Q: What are the two sequences?

A: The target, an acyl carrier protein from Yinghuangia: MNAPFGYEELSSLMKATAGIAADPLEMAANPESSFADFGLDSLGLMAIVAEIEHNYGTPLGPDAENRKSPREFVELVNSQLTSGV

The starting antibody Fv: VH: EVQLQQSGPELVKPGASVKMSCKASGYTFTDHLMHWNKQSHGKSLEWIGYIEPERGSTGYNHKFKGKATLTVDKSSSTAYMDVRTLTSEDSAVYYCGRSSQEGFDYWGQGTTLTVSS VL: DVLMTQTPLSLPVSLGDQASISCRSSQTLSNPIVDAKLEWYLQKPGQSPKLLIYKASNRFSGVPDRFSGSGSGTDFTLKISRVEAEDLGVYYCFQTYKIPDTFGGGTKLEIK

Numbering runs sequentially along each chain, not by an antibody scheme. Nothing here is measured in a lab; structures and outcomes alike are computed.

Q: Where is the site?

A: It centres on a target helix ending in Glu53, His54, Asn55 and Tyr56, and the following loop of Gly57, Thr58 and Pro59. The heavy chain covers that loop, while the light chain meets the helix end and reaches toward the target's N-terminus.

Q: Relative to the start, would heavy-chain Glu52Gln and Ser100Asn with light-chain Thr96Arg be expected to raise or lower binding?

A: Raise it, most likely. In CDR-H2, Glu52 sits near a like charge, target Glu53, whereas neutral Gln52 hydrogen-bonds to it and still lies against target Pro59. In CDR-L3, Arg96 bonds to the backbone of target Asn55, which Thr96 only grazes. Position 100 stays peripheral. Relieving repulsion plausibly helps, but no edit is isolated. All three enter the baseline.

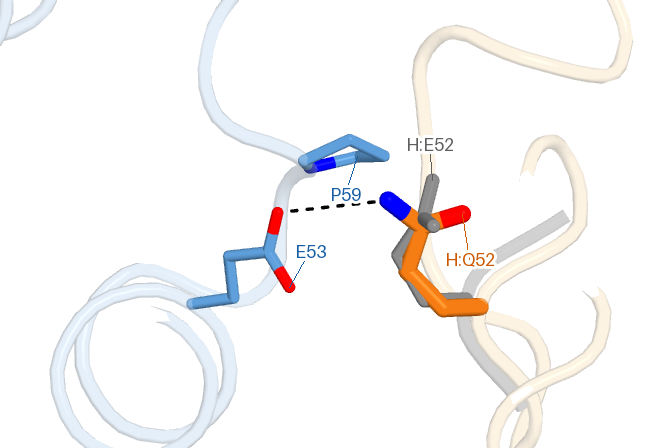
Heavy-chain Glu52Gln beside target Glu53 and Pro59, with the old side chain gray, the new one orange and target residues blue. Dashes in these pictures mark polar contacts in a single prediction; the text counts only contacts that most of the models share.

Q: Does light-chain Asp35Gln help or hurt?

A: Neither, by prediction. In CDR-L1, Asp35 brushes target Met1 and Asn2, and the longer Gln35 rests against Asn2. Contact with this terminus seems to count for little, and the baseline stands.

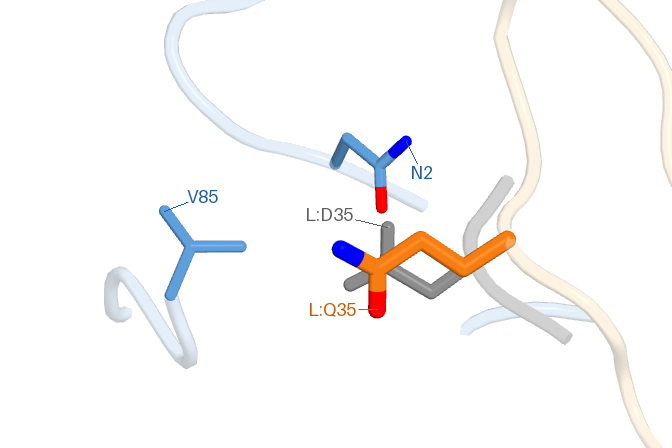
Light-chain Asp35Gln with target Asn2 and Val85.

Q: Is the effect of heavy-chain Gln52Arg on affinity positive, negative or null?

A: Strongly negative, as modelled, with no reliable placement of the antibody. Arginine might seem a natural partner for target Glu53, but heavy-chain Arg55 already pairs with it. Probably a second long cation fits poorly where glutamine lies between target Glu53 and Pro59. Gln52 stays.

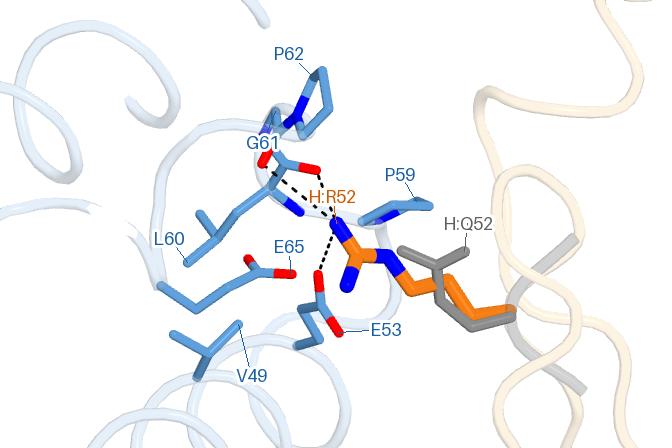
Heavy-chain Gln52Arg among target residues including Glu53, Pro59 and Glu65.

Q: Is the variant with heavy-chain His32Pro and Tyr50Arg plus light-chain Asp101Asn predicted to be the better binder?

A: No, predicted far worse, and its docking is uncertain. In the baseline, Tyr50 and Asp101 both press against target His54, with Asp101 also hydrogen-bonding to it, while His32 skims the target loop. Disturbing both histidine partners could be costly, as could a proline in CDR-H1. None is kept.

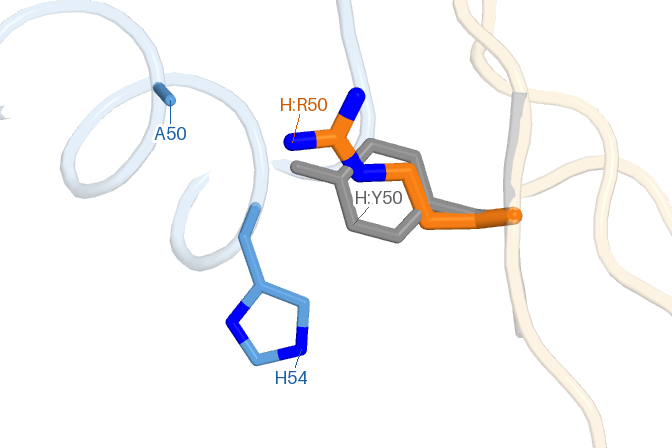
Heavy-chain Tyr50Arg laid onto the baseline pose, with target Ala50 and His54.

Q: Would heavy-chain Asn100Leu be expected to raise or lower binding?

A: Lower it, most likely. Either side chain at this CDR-H3 position only grazes target Tyr56, Gly57 and Thr58, so the contacts don't explain the drop. Asn100 remains.

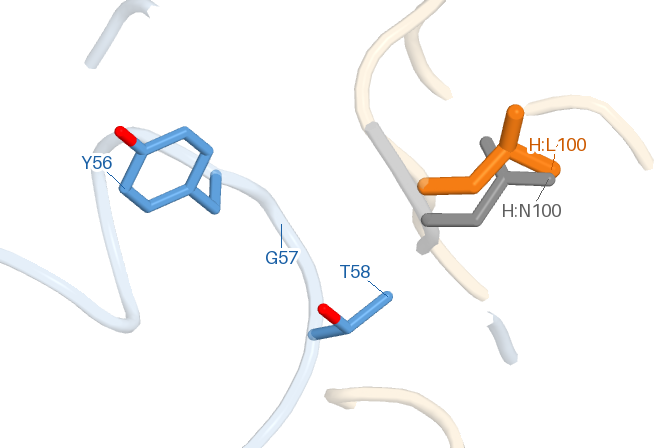
Heavy-chain Asn100Leu near target Tyr56, Gly57 and Thr58.

Q: Do heavy-chain Pro53Ala and light-chain Pro32Val and Tyr97Asp help or hurt?

A: Neither, in the prediction, although the pose shifts. Val32 trades a backbone bond to target Asn2 for packing on target Leu13 and Asn55. Asp97 hydrogen-bonds to that Asn55, and Ala53 loses a faint touch on target Pro59. Heavy-chain Leu33 also loses its backbone bond to target Gly57. Gains and losses may cancel, and the baseline holds.

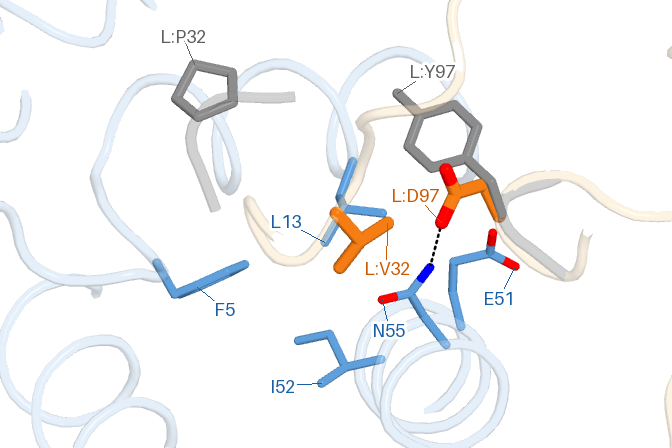
Light-chain Pro32Val and Tyr97Asp, with the old binder laid onto the new pose, near target Leu13, Ile52 and Asn55.

Q: Is the effect of heavy-chain Gln101Arg positive, negative or null?

A: Positive, as computed. At this CDR-H3 position, arginine retains glutamine's backbone bond and packing with target Tyr56. It also reaches target Leu81 and hydrogen-bonds to the backbone of target Gln80. Its long stem and hydrogen-donating tip appear to suit that span. Arg101 joins the baseline.

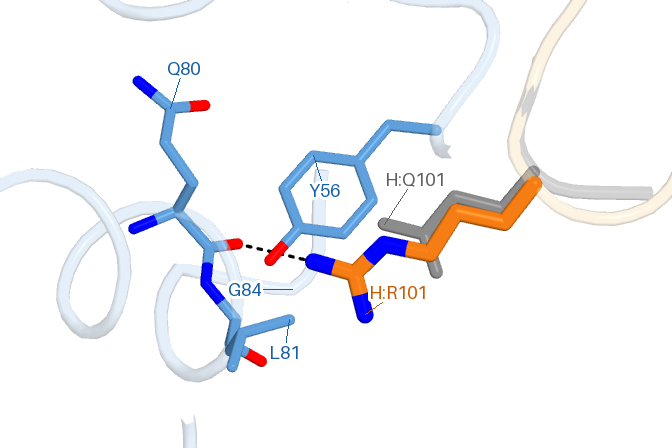
Heavy-chain Gln101Arg with target Tyr56, Gln80, Leu81 and Gly84.

Q: Is the variant with heavy-chain Ser99Glu and Asn100Val plus light-chain Ile99Phe predicted to bind better?

A: No, predicted much worse, with no dependable pose. Little Ser99 normally bonds to the backbone of target Gly57, Asn100 lies just beside it, and Ile99 rests on target His54. Glutamate and phenylalanine may crowd these spots, but the blame can't be divided. All are dropped.

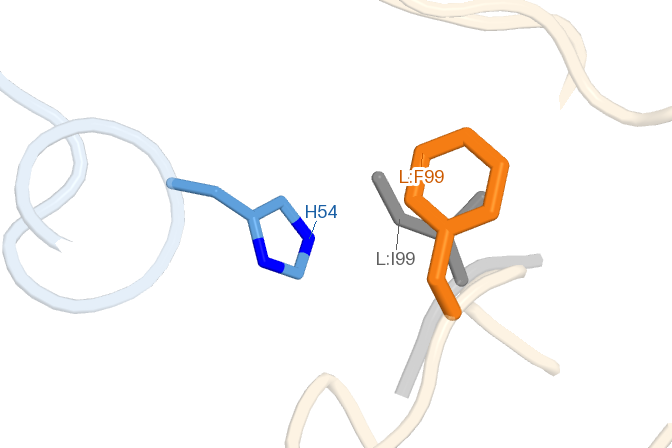
Light-chain Ile99Phe laid onto the baseline pose, beside target His54.

Q: Would heavy-chain Tyr50Asn and Arg101Thr with light-chain Val34Ile be expected to raise or lower binding?

A: Lower it sharply, most likely, and no clear arrangement emerges. The edits remove the ring against target His54, shorten the side chain reaching target Leu81, and enlarge one touching target Met1. Lost packing is a reasonable guess at the cause. The baseline is unchanged.

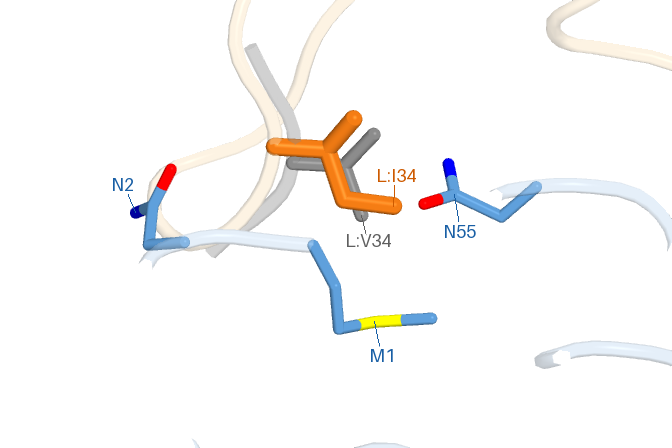
Light-chain Val34Ile laid onto the baseline pose, near target Met1, Asn2 and Asn55.

Q: Do heavy-chain Asp31Glu, Asn100Tyr and Arg101Ala help or hurt?

A: They are predicted to hurt badly, leaving the pose unresolved. Asp31 and Asn100 only skim the target loop, whereas alanine cannot match Arg101's reach across target Tyr56 to Leu81. That loss is a suspect, though so is the bulky tyrosine. None carries forward.

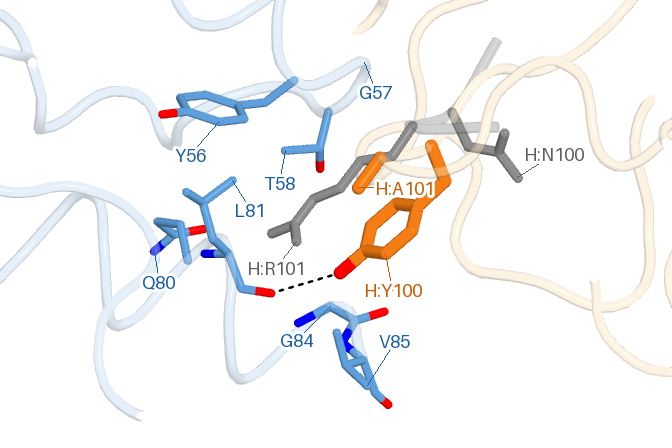
Heavy-chain Asn100Tyr and Arg101Ala near target Tyr56, Gly57, Gln80 and Leu81.

Q: Is the effect of light-chain Tyr97Leu positive, negative or null?

A: Positive, in the model. Tyr97 in CDR-L3 has no consistent target contact, while Leu97 bonds through its backbone to target Asn55. CDR-L1 also resettles: light-chain Asn31 bonds to the same Asn55, and Pro32 and Ile33 give up bonds to target Asn2 and pack on target Ser12 and Phe5, respectively. The benefit may therefore be indirect, with leucine letting both loops sit better. Leu97 enters the baseline.

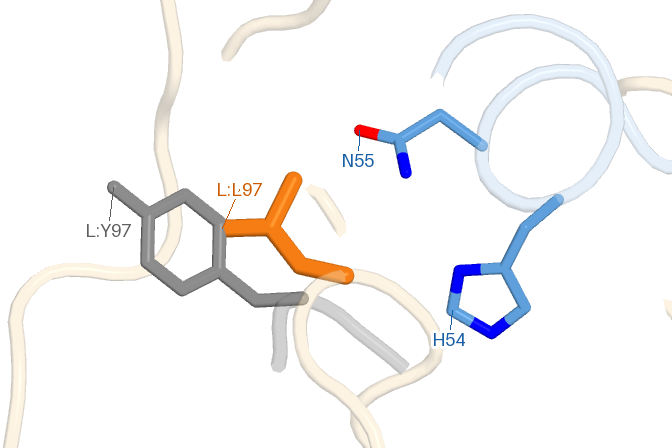
Light-chain Tyr97Leu beside target His54 and Asn55.

Q: Is the variant with heavy-chain Asp31Lys and Glu102Ile plus light-chain Lys37Leu predicted to bind better?

A: No, predicted comparable. Position 31 stays marginal despite the charge reversal, and Ile102 gains contact with target Val85. Leu37 still touches target Asn55 but cannot bond to its backbone as lysine does; light-chain Arg96 makes that bond instead. The baseline stays.

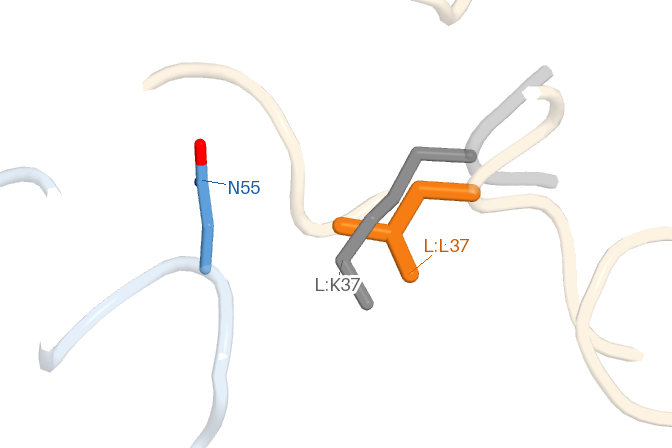
Light-chain Lys37Leu beside target Asn55.

Q: Would heavy-chain Asn100Val alone be expected to raise or lower binding?

A: Lower it, most likely. Valine hardly meets the target either, but two backbone bonds disappear: heavy-chain Leu33 to target Gly57, and heavy-chain Arg101 to target Tyr56, though Arg101 bonds to that tyrosine another way. Taken with the leucine result, this suggests that a polar residue here supports the loop's fit better than a greasy one. Asn100 is retained.

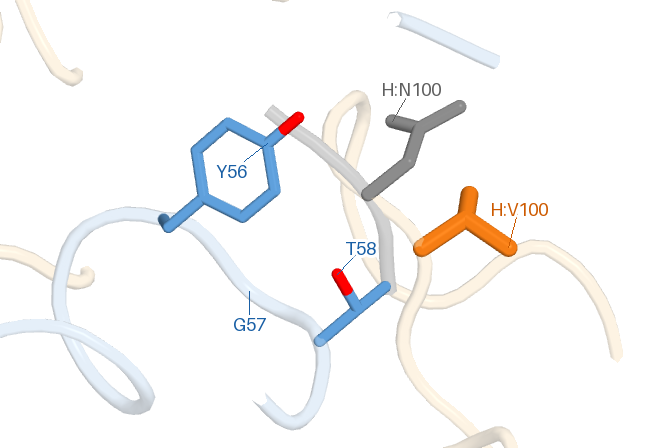
Heavy-chain Asn100Val near target Tyr56, Gly57 and Thr58.

Q: Do heavy-chain Leu33Ile and light-chain Ile99Ala and Asp101Asn help or hurt?

A: They hurt greatly, by prediction, and no convincing complex forms. Leu33 in CDR-H1 lies along target Gly57, Thr58 and Pro59, where branching nearer the backbone could interfere. The other edits take bulk and charge away from target His54. Any of these might be responsible, and all are set aside.

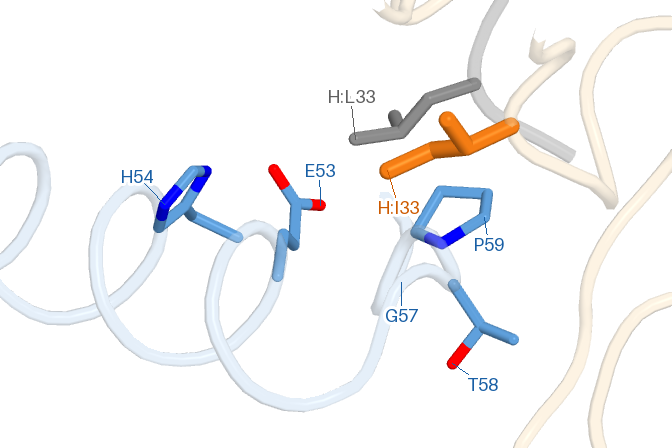
Heavy-chain Leu33Ile with target Glu53, His54, Gly57, Thr58 and Pro59.

Q: Is the effect of light-chain Lys37Leu by itself positive, negative or null?

A: Null, as computed. This CDR-L1 position again keeps its packing on target Asn55 and loses its hydrogen bond. Light-chain Arg96 gains bonds to target His54 and Asn55, which may compensate. Lys37 stays, though it seems replaceable.

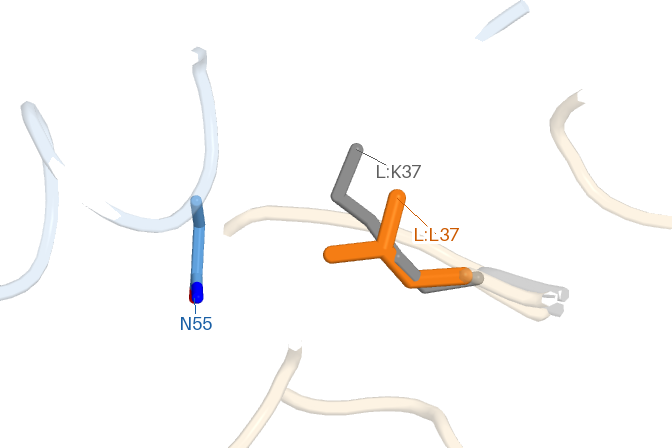
Light-chain Lys37Leu next to target Asn55.

Q: Is the heavy-chain Phe104Tyr variant predicted to be the better binder?

A: No, predicted comparable. Neither ring has lasting contact with the target from this CDR-H3 position, so the added hydroxyl offers it nothing. Light-chain Lys37 loses its packing on target Asn55 at no apparent cost. Phe104 remains.

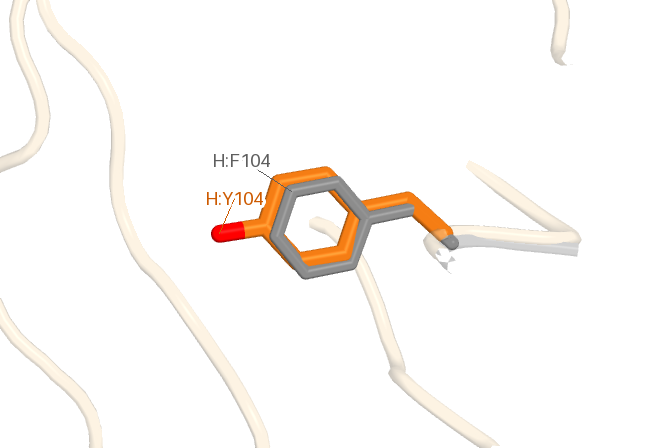
Heavy-chain Phe104Tyr, with no target residue close enough to be drawn.

Q: Would light-chain Ile99His be expected to raise or lower binding?

A: Lower it steeply, most likely. Histidine keeps isoleucine's packing on target His54 and adds hydrogen bonds to it and to target Glu51, so the contacts alone don't account for the result. Perhaps a polar ring fits this CDR-L3 spot less well than an aliphatic side chain. Ile99 stays.

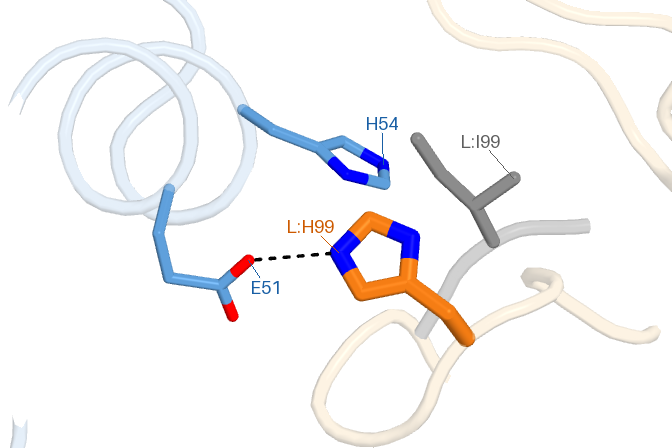
Light-chain Ile99His with target Glu51 and His54.

Q: Which design is best overall?

A: The one with heavy-chain Glu52Gln, Ser100Asn and Gln101Arg, and light-chain Thr96Arg and Tyr97Leu. It is predicted to bind far better than the start, with moderate confidence in the interface.

Its sequence: VH: EVQLQQSGPELVKPGASVKMSCKASGYTFTDHLMHWNKQSHGKSLEWIGYIQPERGSTGYNHKFKGKATLTVDKSSSTAYMDVRTLTSEDSAVYYCGRSNREGFDYWGQGTTLTVSS VL: DVLMTQTPLSLPVSLGDQASISCRSSQTLSNPIVDAKLEWYLQKPGQSPKLLIYKASNRFSGVPDRFSGSGSGTDFTLKISRVEAEDLGVYYCFQRLKIPDTFGGGTKLEIK

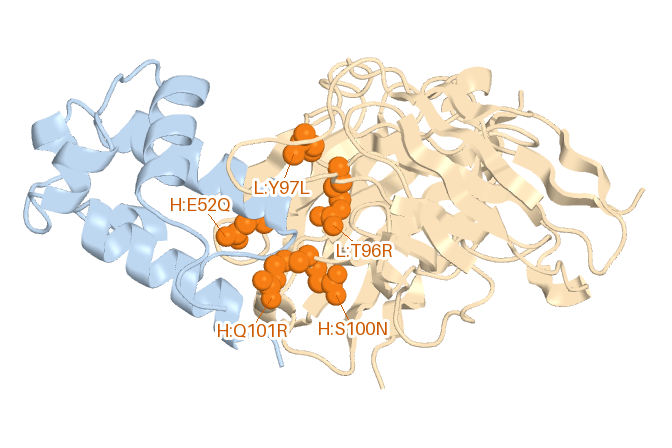
The final complex, with the target pale blue, the binder pale orange and side chains that differ from the start as orange spheres.

Q: What does this target want from a binder?

A: The predictions favor a close fit around its helix end and loop. Target His54 sits among heavy-chain Tyr50 and light-chain Ile99 and Asp101: an aromatic ring, an aliphatic side chain and an acid. Every design altering that trio is predicted far worse, though only Ile99 is changed alone.

Target Glu53 suits neutral heavy-chain Gln52 alongside a salt bridge from Arg55. The backbone at target Tyr56 and Gly57 takes hydrogen bonds from heavy-chain Leu33, small Ser99 and long Arg101, which also reaches target Leu81. Target Asn55 is met by light-chain Asn31, Lys37 and the backbone of Leu97, while light-chain Ile33 fills a largely hydrophobic patch including target Phe5, Leu13 and Tyr56.

The predictions argue against arginine at heavy-chain 52, leucine or valine at heavy-chain 100, and histidine at light-chain 99. They also show little return from extra contact at the target's termini, and new hydrogen bonds do not guarantee a gain.